# Fitting a helical minibinder to a nuclear transport factor 2 family protein

The target was a nuclear transport factor 2 family protein from the Bacteroidota/Chlorobiota group, and the starting design was a 71-residue minibinder.

Target sequence: MANPQWVLDLLKSVDDNDSDKFVSFLTDDCEFKFGNADAVKGNANVKAAVEGFFGSIKGLKHSNIETIISGDVVVTPGLVTYTRHNGTTLSVNFCNLFRMKGDKIQNYNIYIDISQLYA

Starting design: QSESERVLEEIIKVRKQIFETDDPKELIKLVRKYKRLTKKLRKLAPKDGPKVLNFLFSLEPPSVRKKIENQ

Binder helix 1 ran along a target helix, with E5, L8, I12 and F19 covering the stretch from target A44 to S56, and R15 hydrogen-bonding to the backbone of target G52. Binder helix 3 contributed V52, F55, L56 and L59, with F55 reaching the target's strand residues F32 and F34. The binder's P61 and P62 rested on target Y118.

Every structure and binding outcome here was computed, not measured. Each mutant was built on the incumbent, the best design up to that point, and compared with it. Residues are the binder's unless marked as the target's.

## 1. L8->Y/K51->Y

If tested, L8->Y/K51->Y would be expected to fall far behind the starting design. L8 had lain against target N45 and A48, while K51 grazed the target's D38–V40 loop. The mutant could not be placed reliably. A tyrosine ring may have been too bulky between the helices, though either mutation could have been responsible.

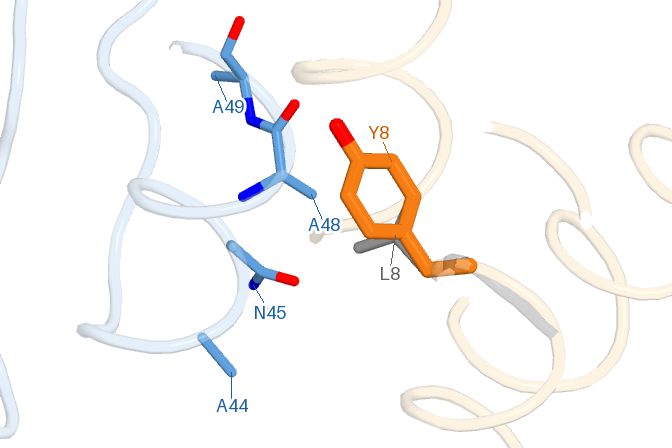
L8->Y overlaid on the earlier pose near target N45 and A48, with the old side chain gray, the new one orange and target residues blue. Dashes in these pictures mark polar contacts in a single prediction; the discussion ignores those that don't recur across predictions.

## 2. L8->V/F55->Q

The prediction for L8->V/F55->Q was much weaker binding. F55 had sat on target F32, F34 and A49, a greasy patch that would probably repay little of the cost of burying a polar amide. Valine also shortened the reach of position 8, and no convincing complex emerged.

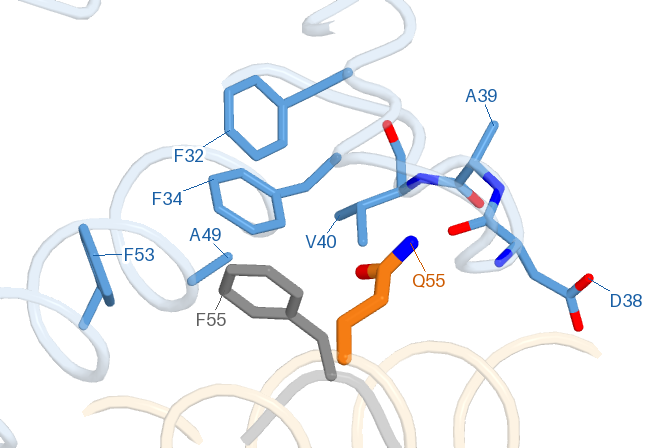
F55->Q overlaid on the earlier pose beside target F32, F34 and A49.

## 3. I12->M/F55->W

The predicted affinity of I12->M/F55->W came out far below the incumbent's. I12 had fitted against target A48, E51 and G52, but the mutant had no dependable placement. Tryptophan, although aromatic, may have overfilled the F55 site, or flexible methionine may have been a poor substitute for branched isoleucine.

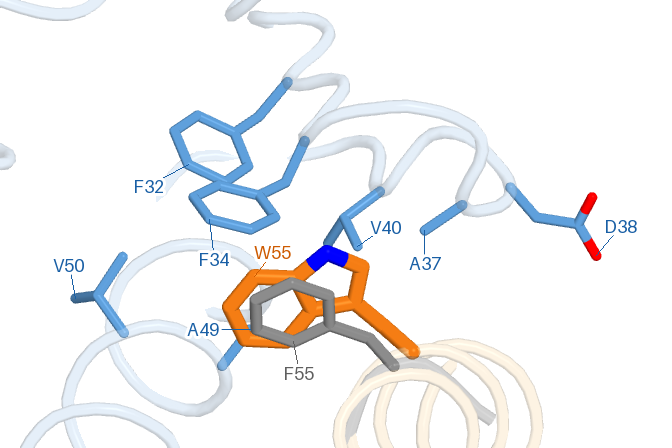
F55->W with target F32, F34, V40 and A49.

## 4. F19->V/L56->Y

For F19->V/L56->Y, the direction of predicted binding was steeply downward. F19 had covered target G55 and S56, and L56 had lain on target G52. The new arrangement was uncertain. Glycine lets a neighbouring helix come close, so tyrosine may have lacked room, while valine offered less surface at position 19.

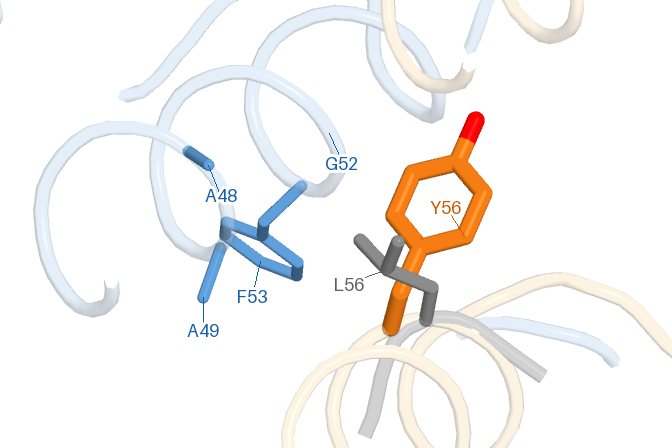
L56->Y with target A48, A49, G52 and F53.

## 5. R15->P/V52->L

The complex bearing R15->P/V52->L was predicted to be far looser than the incumbent's. R15 had bonded to the backbone of target G52, and V52 had met target N45. No clear binding mode remained. Proline cannot donate that hydrogen bond and probably distorted helix 1, so little can be concluded about the leucine.

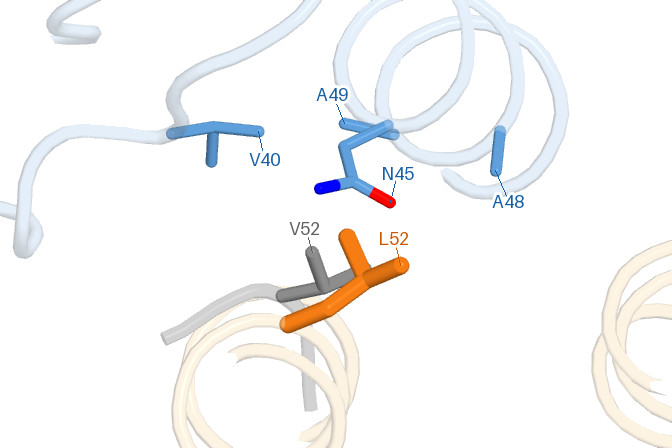
V52->L with target V40, N45, A48 and A49.

## 6. V7->I/L59->H

Put to the test, V7->I/L59->H would be expected to beat the starting design, and it became the incumbent. L59 had leaned on target F53 alone, whereas H59 reached target F34, F53 and Y118. A flat ring with polar nitrogens plausibly suits that aromatic cluster. Position 7 made no steady target contact before or after, but its contribution was not isolated.

Other contacts shifted too. F19 moved from target G55 and S56 to target H85, F55 gained target V40, P61 gained target S56, and L56 eased off target G52.

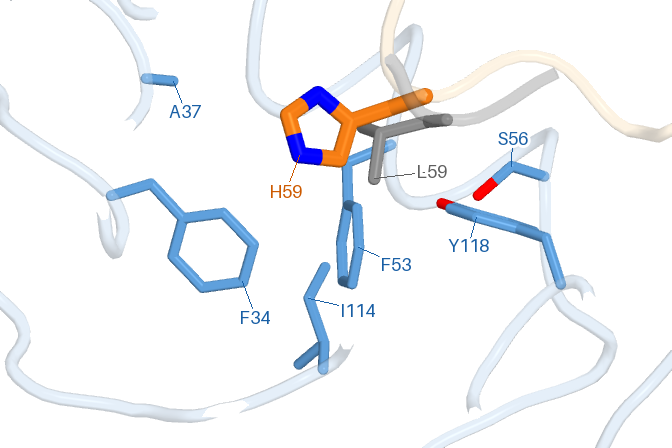
L59->H with target F34, F53 and Y118.

## 7. F55->G/P62->D

F55->G/P62->D was predicted to weaken binding greatly. In the new incumbent, F55 nestled among target F32, F34, V40, A49 and F53, and P62 lay on target Y118. The mutant found no reliable seat. Glycine removed the ring and likely loosened helix 3, while aspartate put a charge where a nonpolar contact had been.

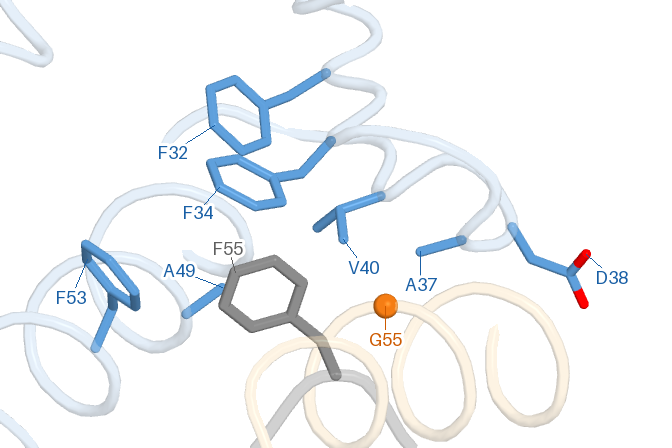
F55->G with target F32, F34, V40, A49 and F53.

## 8. L8->V/P62->L

Set against the incumbent, the computed affinity of L8->V/P62->L came out far behind. Its contacts could not be assigned with confidence. Valine may have fallen short of target N45 and A48, and leucine, though hydrophobic, lacked the compact, rigid ring that proline had presented to target Y118.

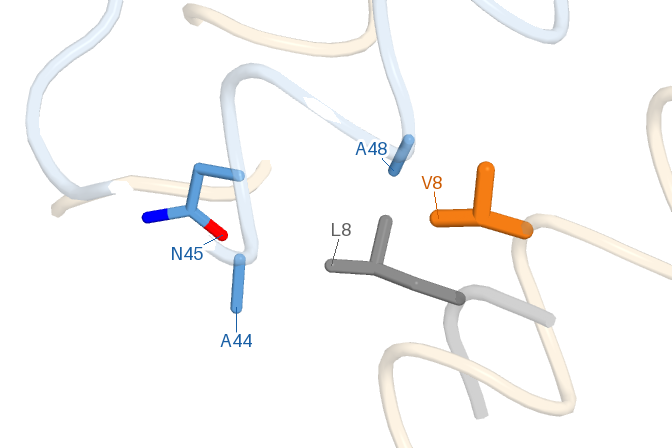
L8->V with target A44, N45 and A48.

## 9. E5->V/K51->F

With E5->V/K51->F, modelled binding went sharply down. E5 had rested on target A44, and K51 had brushed target A39 and V40. The mutant's orientation was unresolved. These positions looked peripheral, where long charged side chains can stay hydrated and hydrophobic replacements may find little to bury against.

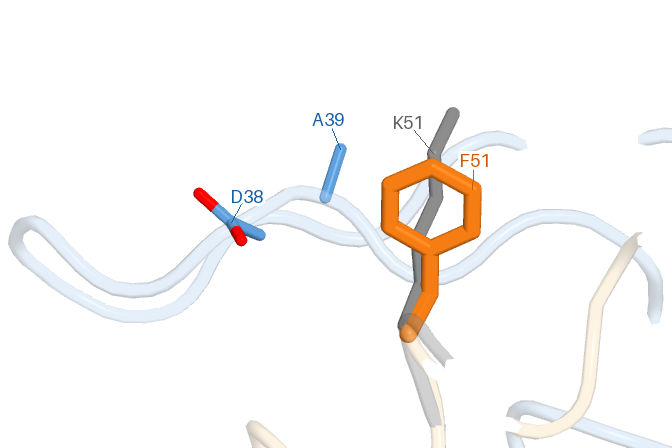
K51->F with target D38 and A39.

## 10. I12->H/F55->W

The modelled complex with I12->H/F55->W was likely much looser than the incumbent's. I12 had by then only skimmed target A48, E51 and G52, while F55 was well surrounded. A second tryptophan mutant without a credible placement suggested a size limit at position 55, although position 12 had changed both times.

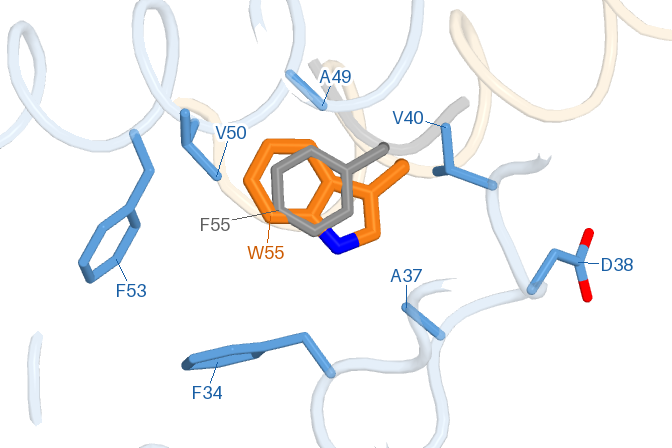
F55->W with target F34, V40, A49 and F53.

## 11. E60->K/P61->L

In a test, E60->K/P61->L would be expected to trail the incumbent badly. E60 had lightly touched target S56 and Y118, and P61 had sat on target S56. No trustworthy pose resulted. Reversing a charge and removing proline's backbone restraint may have unsettled the loop just after H59.

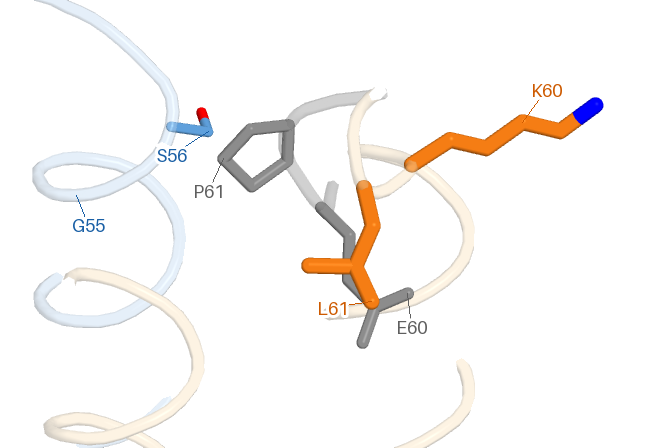
E60->K/P61->L with target G55 and S56.

## 12. F19->V/P62->S

The expectation for F19->V/P62->S was a large loss of binding. Both mutations removed rings, one from against target H85 and the other from target Y118, and the mutant's position was left in doubt. The smaller side chains probably could not maintain the packing at this end of the interface.

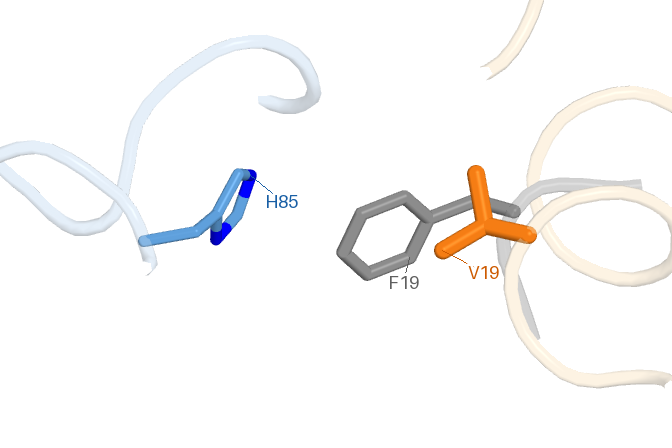
F19->V overlaid on the earlier pose beside target H85.

## 13. L56->I/P62->E

In predicted affinity, L56->I/P62->E finished far behind the incumbent. I56 settled onto target G52, which leucine had only grazed, but E62 kept no steady contact where proline had met target Y118. F55 also lost target F53. Those two aromatic contacts apparently mattered more than the closer approach to glycine.

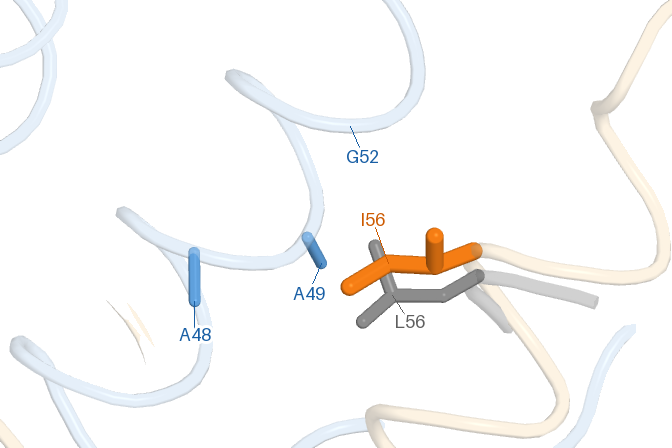
L56->I with target A48, A49 and G52.

## 14. F19->I/F55->Q

For F19->I/F55->Q, computed binding pointed strongly downward. The mutations removed the phenyl rings facing target H85 and the patch around target F32 and F34, and no well-defined complex remained. Glutamine again seemed a poor match for that nonpolar surface, though isoleucine may have shared the blame.

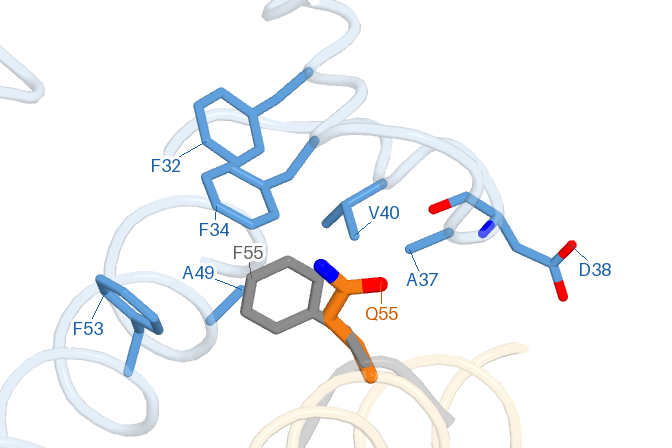
F55->Q with target F32, F34, V40 and F53.

## 15. R15->F/N54->D

The target was predicted to hold R15->F/N54->D far more loosely than it held the incumbent. The mutant's placement was unreliable. Phenylalanine could not replace arginine's hydrogen bond to target G52. N54 had no steady partner on the target, but aspartate forms helices poorly and may have disturbed helix 3 beside F55.

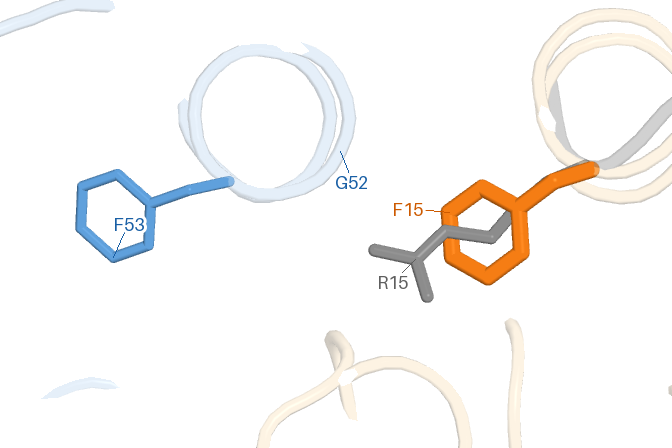
R15->F overlaid on the earlier pose near target G52 and F53.

## 16. L8->A/V52->A

Were L8->A/V52->A tested, it would be expected to rank far below the incumbent. L8 and V52 had both pressed on target N45, and had also covered target A48 and V40, respectively. The mutant had no definite pose. Alanine favors helices, so lost packing seemed the likelier explanation than lost helicity.

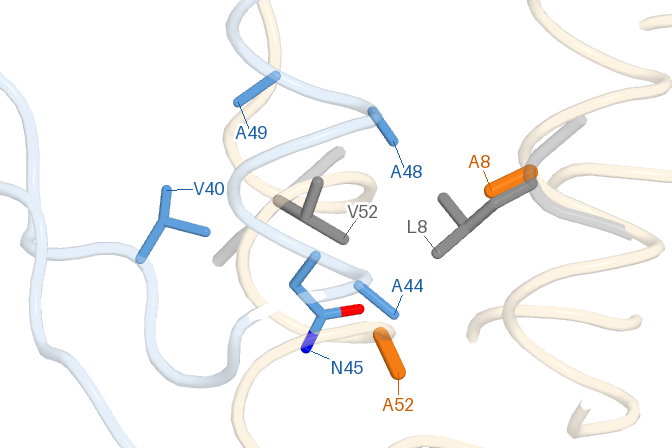
L8->A/V52->A overlaid on the earlier pose near target V40, N45 and A48.

## 17. E20->L/D48->E

E20->L/D48->E was predicted to strengthen binding, and both mutations were carried forward. The contacts did not explain the gain. Position 20 had no steady target contact either way, E48 brushed target K41 and N45 as D48 had, and R15 lost its hydrogen bond to target G52. The new residues may simply have stabilized their helices.

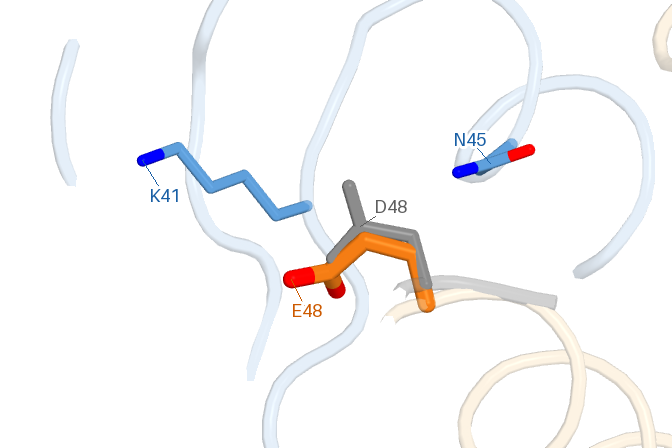
D48->E with target K41 and N45.

## 18. F19->Q/E60->L

The modelled affinity of F19->Q/E60->L came out far behind the new incumbent's. Q19 gave up target H85 and merely skimmed target G55, while L60 lost glutamate's slight touch on target Y118. Packing also disappeared between F55 and target F53, H59 and target Y118, and P61 and target S56. R15 regained its bond to target G52 and H59 gained a backbone hydrogen bond with target Y118, but these apparently could not compensate.

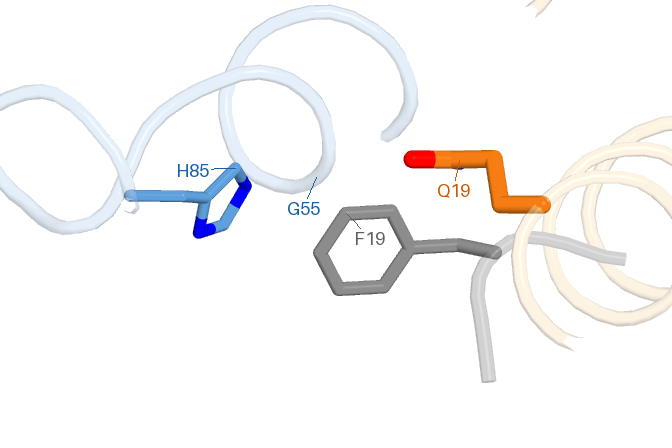
F19->Q with target G55 and H85.

## The final design and what the target wants

The best design carried V7->I/E20->L/D48->E/L59->H. It was predicted to bind far better than the start, with a confidently modelled interface.

Final sequence: QSESERILEEIIKVRKQIFLTDDPKELIKLVRKYKRLTKKLRKLAPKEGPKVLNFLFSHEPPSVRKKIENQ

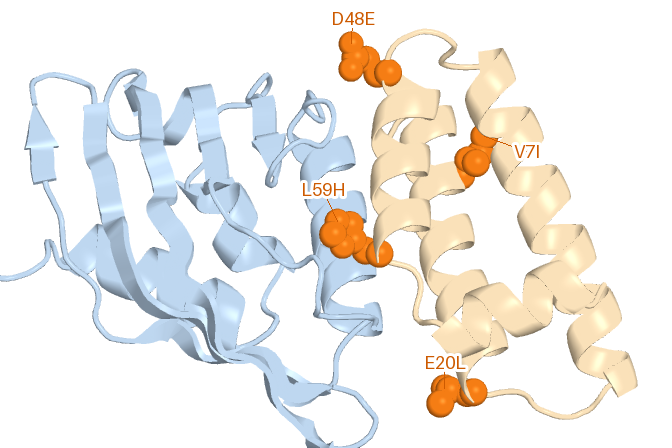
The whole final complex, target pale blue and binder pale orange, with side chains that differ from the start as orange spheres.

The predictions favored a binder centred on phenylalanine at 55, seated among target F32, F34, V40, A49 and F53. Beside it, histidine at 59 lay against target F34, F53 and Y118 and hydrogen-bonded to that tyrosine. Along the target helix, they favored medium-sized aliphatic side chains at 8, 12 and 52, around target N45 and A48, with E5 on target A44. Rings closed the other end, with F19 on target H85, P61 on target S56 and P62 on target Y118.

The predictions disfavored shrinking, enlarging or adding polarity at 55, resizing 8, replacing F19 or either interface proline, making 5 and 51 hydrophobic, and putting proline into helix 1. Since the mutations came in pairs, each preference remains an inference. Overall, keeping the close nonpolar packing seemed to count for more than adding hydrogen bonds, and the best design managed without the one from R15 to target G52.